The target is a bacterial protein annotated as a putative zinc ribbon domain-containing protein, possibly represented here by a single domain. Its binding site combined a largely hydrophobic, mostly helical surface with a loop near the N-terminus.

Target sequence: MTTYKSCQSCGMPLAKDELGGGTEKDGSKSTKYCSHCYMNGEFTLPHITVDEMKERVKEKIVEFGMPKFIARMFTRNIPKLERWHSRK

Starting nanobody (VHH): DVQLVESGGGLVQAGGSLRLSCAASGFTSSDLLLYWGRQAPGKGREWVSGILVDTGSTYYADSVKGRFTISRDNAKNTLYLQMNNLKPEDTALYYCARGGEGLGPLGYWGQGTQVTVSS

Co-folded model of the target and the binder:
Amino acid sequence: MTTYKSCQSCGMPLAKDELGGGTEKDGSKSTKYCSHCYMNGEFTLPHITVDEMKERVKEKIVEFGMPKFIARMFTRNIPKLERWHSRK
Amino acid sequence: DVQLVESGGGLVQAGGSLRLSCAASGFTSSDLLLYWGRQAPGKGREWVSGILVDTGSTYYADSVKGRFTISRDNAKNTLYLQMNNLKPEDTALYYCARGGEGLGPLGYWGQGTQVTVSS
């Protein structure tokens, strides 16, 4: 069974999520999404675009104090995360 | 999966020096950034210094620039932080961390080592 190391919505590490992961509708912990992105089987910001998520994550990285180019470097991979894949 | 173990913290008087070490079991070619962060009592986490894996370029928060030096020893899988001219405001839990593909920039970090600077 594949275990994700990072949130497939925002890219943040799942092992460091303070609530141990997001929640499914039945209350069980998500193995894909962090508690800030996913609750009760739904995304907390269900209508956010991938570009808006990239900007949101860049802002958090810069608030942490990292240089802006590092924020850009890490957020360019957000579109590759599972949440942002098209459904067939 | 990766173990990060910080050491070298302690009690030191203002103006003193400490060298922190971070031993890792699993720095890999997919790591892009290795860094130190800190958390002062009652405050949020703060980035201190980082090194880019590909280039070896180093970066510092303004509050530590000129006083702290980040380095690494690839043969020993060890990241270092040399802290000189320490000030009481440097008092914090210091942790090392890695960011990379699949982990993001705030990646995986260790438990930390306490640095306390007395006046």
């Amino acid at each position: 069974m594949t275990t994700y190391k990072s949130c497939q919505s925002c890219g943040m590490p799942l092992a460091k999520d303070e609530l141990g992961g997001g929640t499914e509708k039945d209350g069980s912990k998500s193995t894909k999404y962090c508690s800030h992105c996913y609750m009760n089987g739904e995304f907390t910001l269900p209508h956010i675009t991938v570009d808006e998520m990239k900007e949101r994550v860049k802002e958090k990285i810069v608030e942490f104090g990292m240089p802006k180019f590092i924020a850009r470097m890490f957020t360019r991979n957000i579109p590759k995360l599972e949440r942002w894949h098209s459904r067939k | 999966d990766v173990q990060l173990v910080e050491s070298g913290g302690g009690l030191v008087q203002a103006g003193g020096s400490l060298r922190l070490s971070c031993a890792a079991s699993g720095f890999t070619s997919s790591d892009l950034l290795l860094y130190w962060g800190r958390q002062a009592p009652g405050k949020g986490r703060e980035w201190v210094s980082g090194i880019l894996v590909d280039t070896g370029s180093t970066y510092y928060a303004d509050s530590v620039k000129g006083r702290f030096t980040i380095s690494r020893d690839n043969a020993k899988n060890t990241l270092y932080l040399q802290m000189n001219n320490l000030k009481p405001e440097d008092t914090a839990l210091y942790y090392c961390a890695r960011g990379g593909e699949g982990l993001g920039p705030l990646g995986y970090w260790g438990q930390g080592t306490q640095v306390t600077v007395s006046s």

All structures and binding effects described here were computed, not measured. Numbering is sequential along each chain and follows no antibody scheme.

Initially, the binder's L32, L33, Y35, R45 and W47 covered the target surface around F64, M66, I70 and F74, while CDR3 reached target K5, M12 and I61. Each variant was made from and compared with the best design so far, called the reference.

## Variant 1: L103→M

In CDR3, L103 rested against target K5. L103→M left predicted binding unchanged. Methionine only grazed target S6 and G11, apparently finding no better seat than leucine, and was not kept.

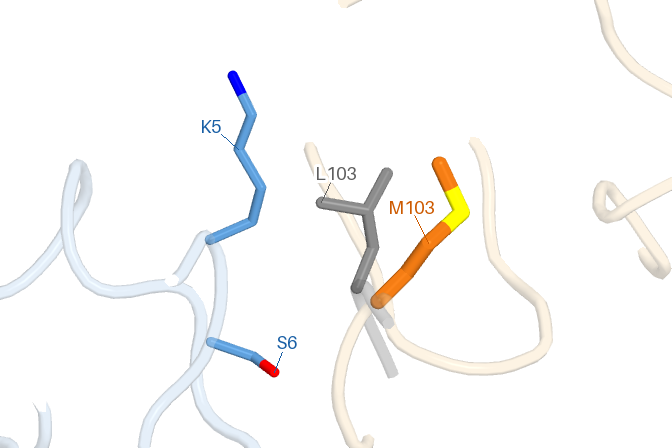
L103→M near target K5 and S6, with the old side chain gray, the new one orange and target residues blue. Here and below, any dashes link polar atoms that lie close in one sampled model; the description keeps to bonds found in a majority of the models.

## Variant 2: E101→S

CDR3's E101 lightly brushed target N77. Carrying E101→S, the binder was predicted to bind like the reference. Serine skimmed target G11, F74 and N77, suggesting that neither side chain contributed much in this pose. Glutamate stayed.

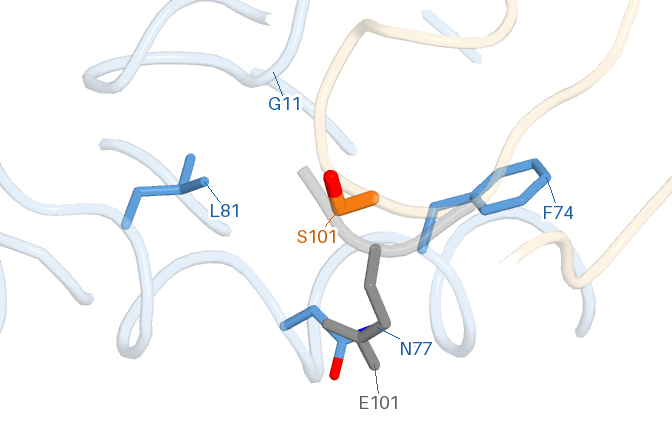
E101→S near target G11, F74 and N77, with the old binder overlaid on the new pose.

## Variant 3: G104→D and G107→Y

Both CDR3 glycines made marginal contact, G104 with target G11 and F74, and G107 with target P13 and K16. Together, G104→D and G107→Y made predicted binding stronger, and this became the reference.

Y107 lay against target M12, P13 and K16, while D104 remained peripheral. The pose shifted: binder L103 reached target M12, binder G102 formed a backbone hydrogen bond with target F74, and binder D1 lost its salt bridge to target K5. The tyrosine ring plausibly covered surface that glycine could not, although this variant did not separate the mutations.

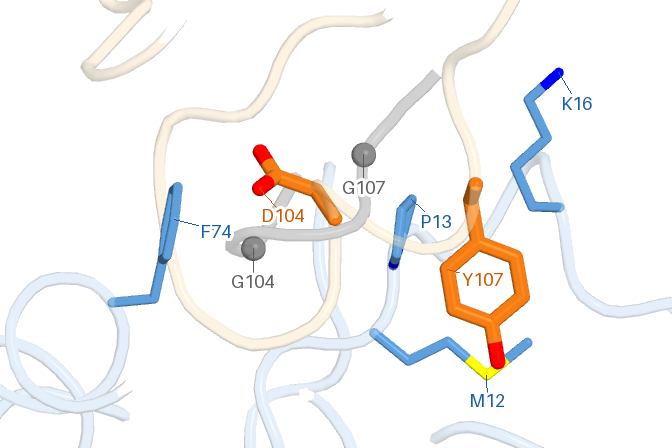
G104→D and G107→Y near target M12, P13, K16 and F74, with the old binder overlaid on the new pose.

## Variant 4: L32→D

In CDR1, L32 leaned on target M73 and F74. If tested, L32→D would be expected to fall behind the reference. Aspartate held no stable contact, probably because a short, charged side chain suited this greasy patch poorly. Leucine stayed.

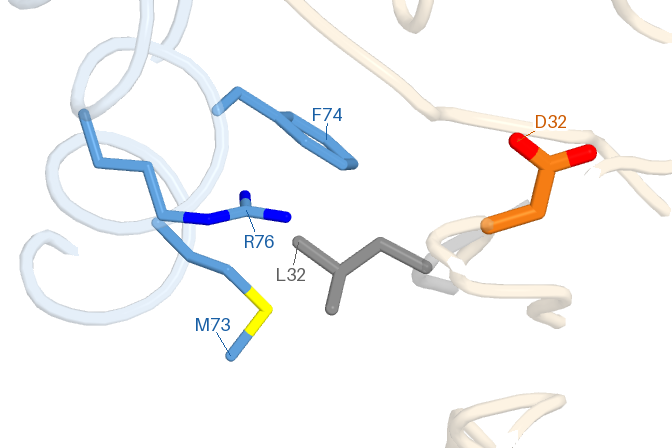
L32→D near target M73, F74 and R76.

## Variant 5: L103→I and P105→W

Within CDR3, L103 contacted target M12, V57 and K60, and P105 met target M66 and F74. L103→I with P105→W weakened predicted binding and was discarded. No reliable pose emerged, so crowding by the large tryptophan remained only a guess.

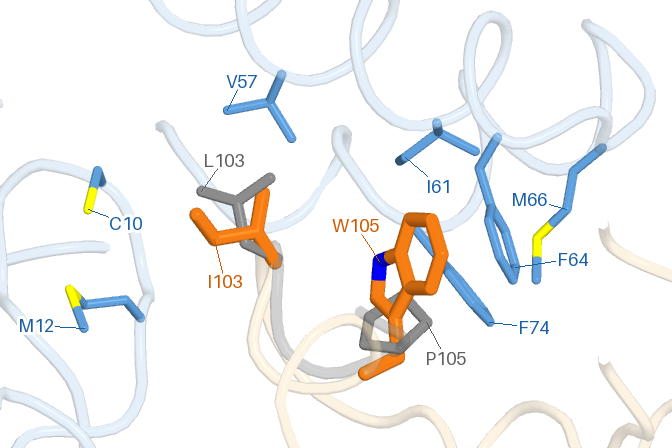
L103→I and P105→W near target M12, V57, M66 and F74.

## Variant 6: G99→L and P105→A

CDR3's G99 grazed target F74, while P105 sat against target M66 and F74. Carrying G99→L and P105→A, the binder was predicted to bind worse than the reference, which stood. Its placement was too uncertain for contacts to explain the loss.

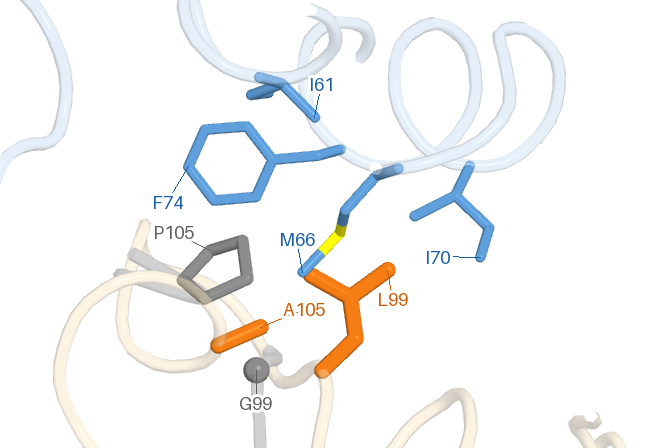
G99→L and P105→A near target I61, M66, I70 and F74.

## Variant 7: E101→Y

Binder E101 now hydrogen-bonded to target S6. E101→Y made predicted binding no different and was not kept. Tyrosine lay against target N77 and L81 instead, perhaps trading a polar contact for packing of similar worth.

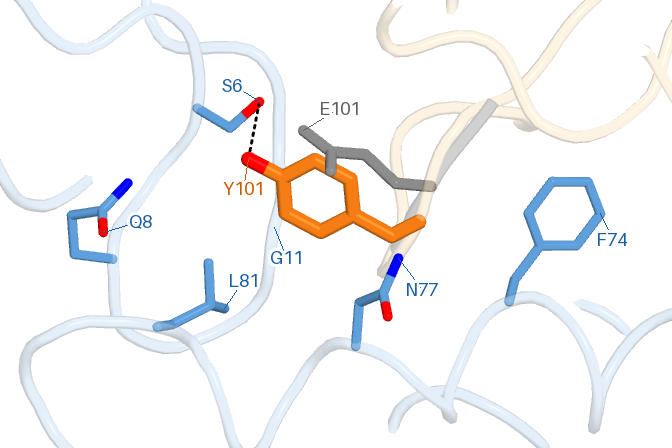
E101→Y near target S6, N77 and L81.

## Variant 8: L106→V and Y108→H

In CDR3, L106 touched target I61 and F64, and Y108 covered target P13 and K16. If tested, L106→V with Y108→H would be expected to trail the reference by far, so neither was kept. The variant could not be placed with confidence. Both smaller side chains may have given up packing, but neither could be singled out.

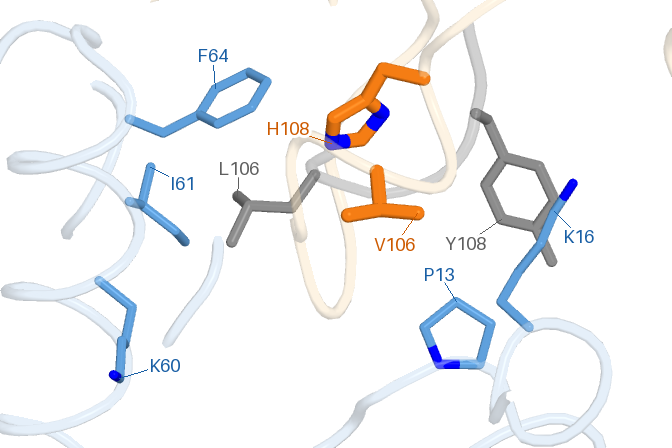
L106→V and Y108→H near target P13, K16, I61 and F64, with the variant overlaid on the earlier pose.

## Variant 9: P105→A

Binder P105, against target M66 and F74, was now mutated alone. P105→A greatly strengthened predicted binding and gave the new reference.

Alanine kept only the contact with target F74. Elsewhere, binder Y35 reached target F74, binder W47 reached target F69, and binder E101 moved its hydrogen bond from target S6 to the backbone of target N77. Removing proline's rigid ring may have let the loop settle more favorably. In hindsight, G99→L was the likely liability in variant 6.

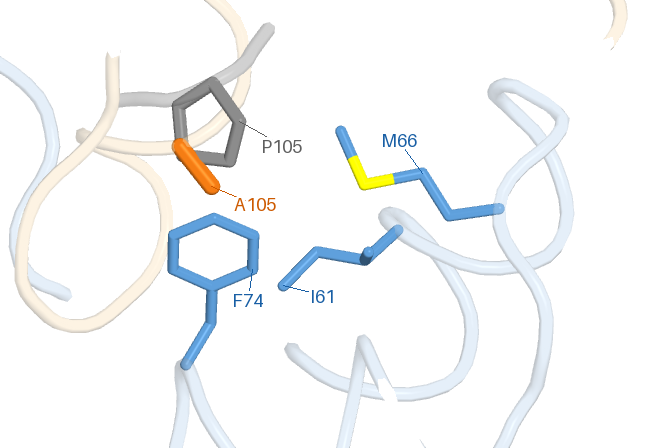
P105→A near target I61, M66 and F74.

## Variant 10: L103→Y and D104→F

Binder L103 and D104 made backbone hydrogen bonds with target C10 and G11 respectively, and the leucine nestled among target C10, M12, V57 and K60. Carrying L103→Y and D104→F, the binder was predicted to bind far worse, and the reference stood.

Those contacts survived, and F104 added one with target P13, so local contacts did not explain the loss. Binder R45 left target F64 and binder W47 left target F69, hinting that the added bulk altered the framework's seating.

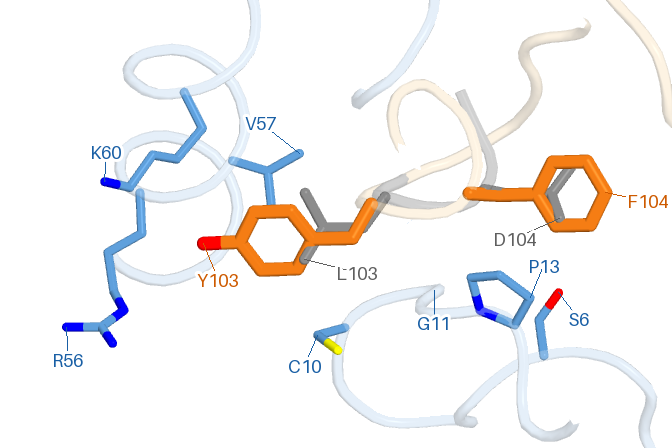
L103→Y and D104→F near target C10, G11, P13, V57 and K60.

## Variant 11: L103→F and L106→F

Binder L103 occupied the same niche, and L106 rested on target I61 and F64. L103→F with L106→F made predicted binding weaker and was dropped. Both rings preserved the old contacts, and F106 also reached target K60, but the framework contacts rearranged as in variant 10. Both variants put an aromatic at binder position 103, suggesting a size limit there without isolating it.

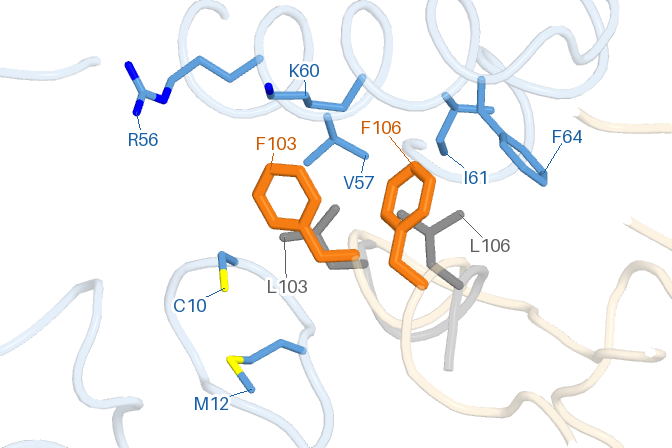
L103→F and L106→F near target M12, V57, K60, I61 and F64.

## Variant 12: G100→M and E101→T

CDR3's G100 brushed target F74. Binder E101 now lay against target T75, N77 and I78 and hydrogen-bonded to the backbone of target R76, N77 and I78. If tested, G100→M with E101→T would be expected to finish far behind the reference, which was retained.

Both new residues made only glancing contact. Losing glutamate's hydrogen bonds was a plausible cause, though losing glycine's flexibility could also have mattered.

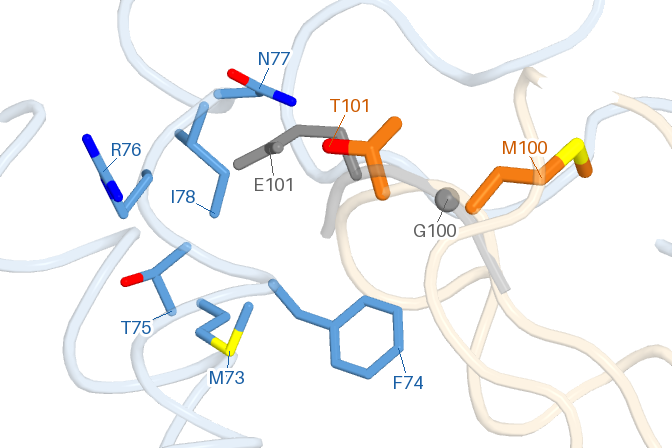
G100→M and E101→T near target F74, T75, R76, N77 and I78.

## Variant 13: G100→N and D104→E

Binder G100 skimmed target F74, and binder D104 shared a backbone hydrogen bond with target G11. G100→N with D104→E sharply weakened predicted binding and was discarded. N100 added no contact, while E104 lost the bond and merely grazed target P13. Either mutation might have distorted the loop.

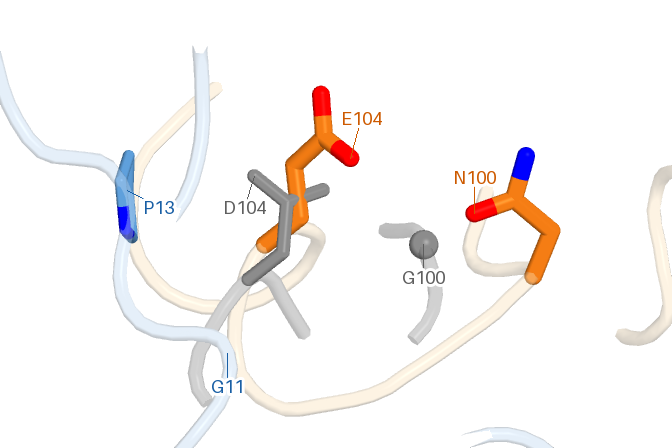
G100→N and D104→E near target G11 and P13.

## Variant 14: S29→Y and L103→M

CDR1's S29 had no lasting target contact, while binder L103 sat among target C10, M12, V57 and K60. Carrying S29→Y and L103→M, the binder was predicted to bind better, and it became the reference.

Y29 was likewise unengaged, M103 kept leucine's contacts, and binder A105 gained target I61. Flexible methionine may have fitted this niche better, an opportunity it lacked in variant 1, before the pose shifted. An indirect contribution from Y29 could not be excluded.

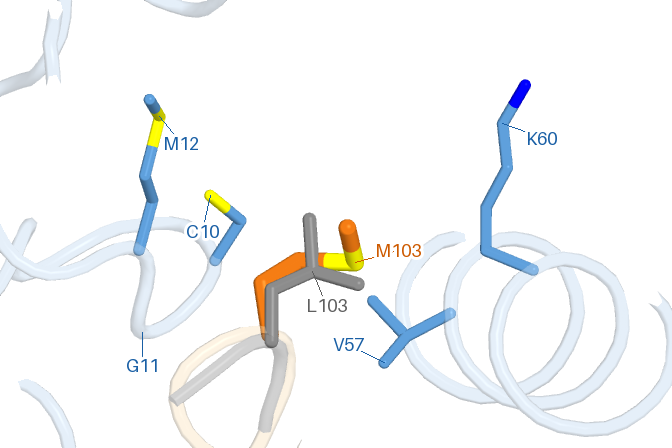
L103→M near target C10, M12, V57 and K60.

## Variant 15: E101→F

Binder E101 still hydrogen-bonded to the backbone of target R76, N77 and I78. E101→F made predicted binding much weaker and was not kept. The ring lay against target N77, I78 and L81 but lacked those bonds. Serine and tyrosine had probably been tolerated earlier because glutamate had not yet found this backbone site.

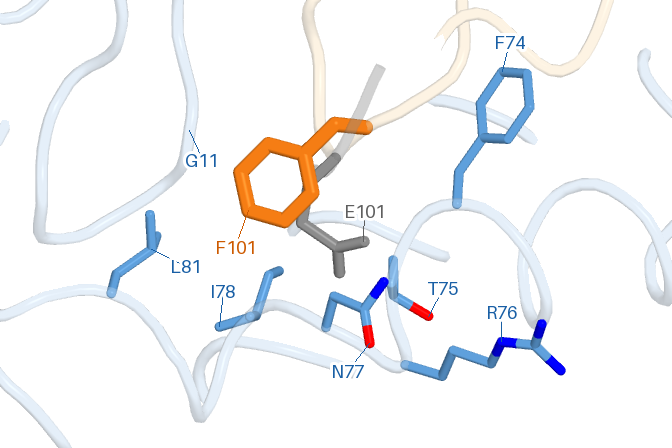
E101→F near target R76, N77, I78 and L81.

## Variant 16: Y59→W

In CDR2, Y59 spanned target F69 and M73. If tested, Y59→W would be expected to come out far behind the reference. Tryptophan held only target F69, while binder W47 lost target I70 and binder E101 lost its bond to the target R76 backbone. The larger ring may have unsettled the wider interface. Tyrosine stayed.

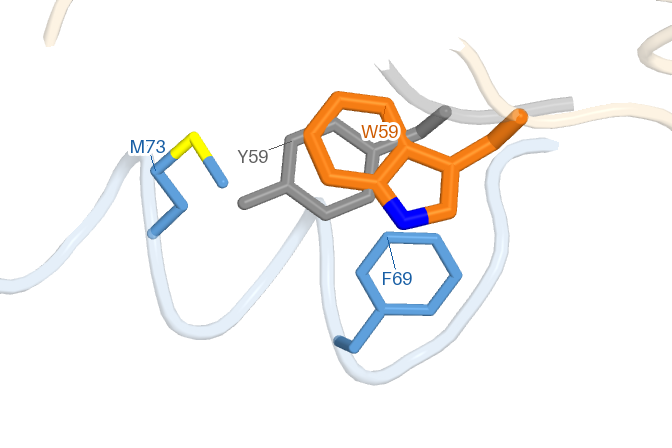
Y59→W near target F69 and M73.

## Variant 17: E101→Y and Y107→G

Binder E101 held the target backbone from R76 to I78, and binder Y107 covered target M12, P13 and K16. E101→Y with Y107→G greatly weakened predicted binding and was dropped. Y101 contacted target F74, R76 and N77 and hydrogen-bonded to R76, without reproducing glutamate's network. G107 scarcely reached target P13 and K16. Both losses plausibly contributed.

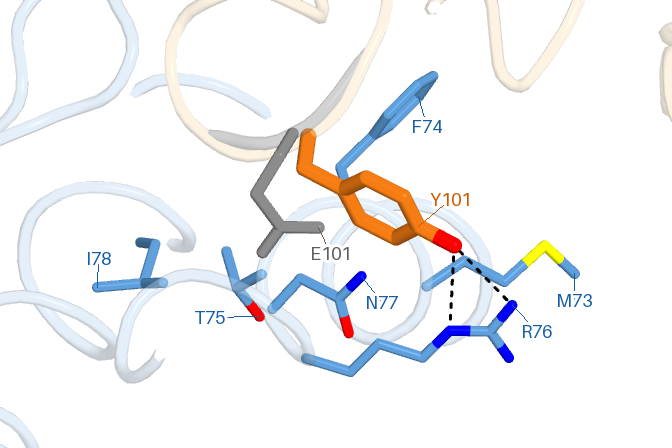
E101→Y near target F74, R76, N77 and I78.

## Variant 18: E101→L

Binder E101, bonded to that same stretch of target backbone, was replaced alone. Carrying E101→L, the binder was predicted to bind far worse, and the reference stood. Leucine brushed target residues including F74, N77 and I78 without settling against any. Given its roughly similar size, the missing carboxylate was the likely cause.

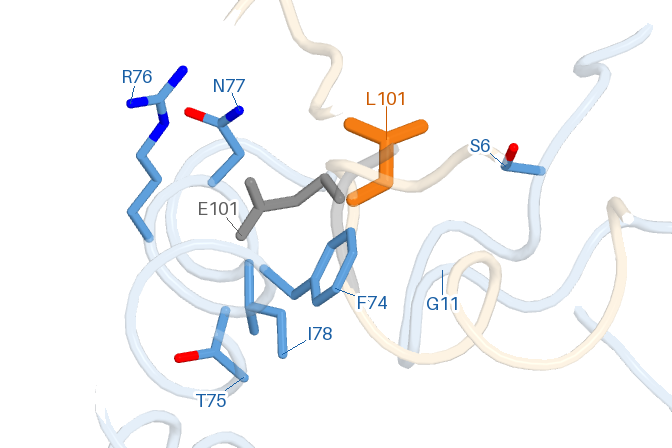
E101→L near target F74, R76, N77 and I78.

## Variant 19: Y107→G

Binder Y107 lay across target M12, P13 and K16. Y107→G alone made predicted binding much weaker and was not kept. Glycine only grazed target P13 and K16, and more distant contacts with target I70, M73 and T75 also slipped. The tyrosine therefore appeared to steady the whole pose as well as supplying local packing.

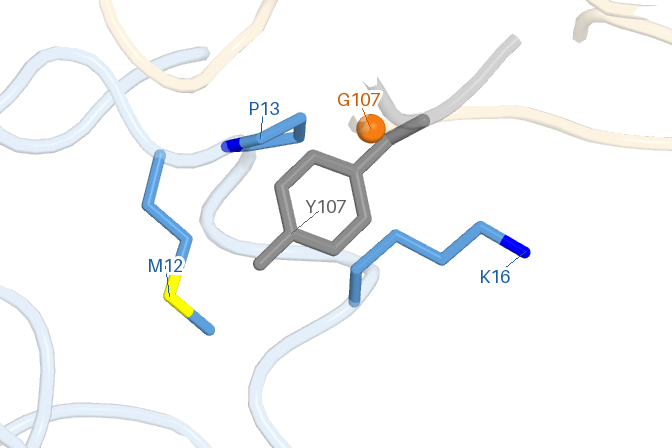
Y107→G near target M12, P13 and K16.

## The design and its interface

The best design overall was variant 14, predicted to bind far better than the starting nanobody, with a confidently modelled interface. It carried S29→Y, L103→M, G104→D, P105→A and G107→Y.

Final sequence: DVQLVESGGGLVQAGGSLRLSCAASGFTYSDLLLYWGRQAPGKGREWVSGILVDTGSTYYADSVKGRFTISRDNAKNTLYLQMNNLKPEDTALYYCARGGEGMDALYYWGQGTQVTVSS

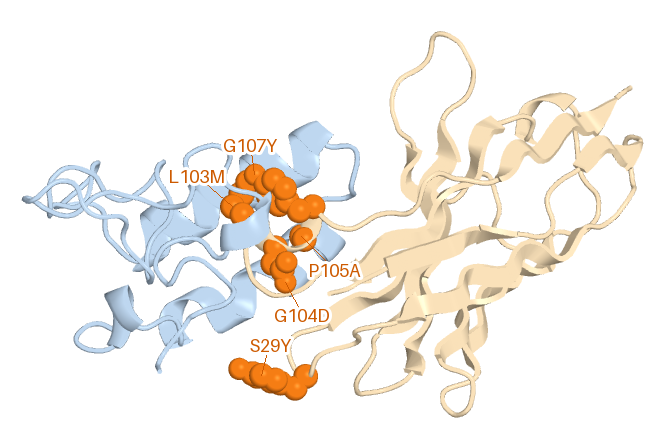
The whole final complex, with the target pale blue, the binder pale orange and side chains that differ from the start as orange spheres.

The predictions favored a CDR3 that combined hydrophobic packing with hydrogen bonds to the target's backbone. Single mutations gave the clearest support to glutamate at binder position 101, bonded to target R76 through I78, to alanine over proline at 105, beside target I61 and F74, and to tyrosine at 107, over target M12, P13 and K16. Glutamate's advantage appeared only once the loop had reseated, so an early neutral result did not mean a position was free to change.

Paired mutations gave more tentative support to glycine at binder positions 99 and 100, methionine or leucine at 103, aspartate at 104, leucine at 106 and tyrosine at 108. The backbones of binder residues 102, 103 and 104 bonded to target F74, C10 and G11 respectively. Outside CDR3, the predictions favored keeping binder L32 and Y59 on the hydrophobic surface formed by target F69, M73 and F74. Binder L33, Y35, R45, W47 and W109 completed that cover, though they were never varied.

The predictions argued against aspartate at binder position 32, tryptophan at 59, hydrophobic replacements for the engaged E101 and glycine at 107. Less certainly, they also disfavored added bulk at 99 and 100 and aromatic side chains from 103 through 106.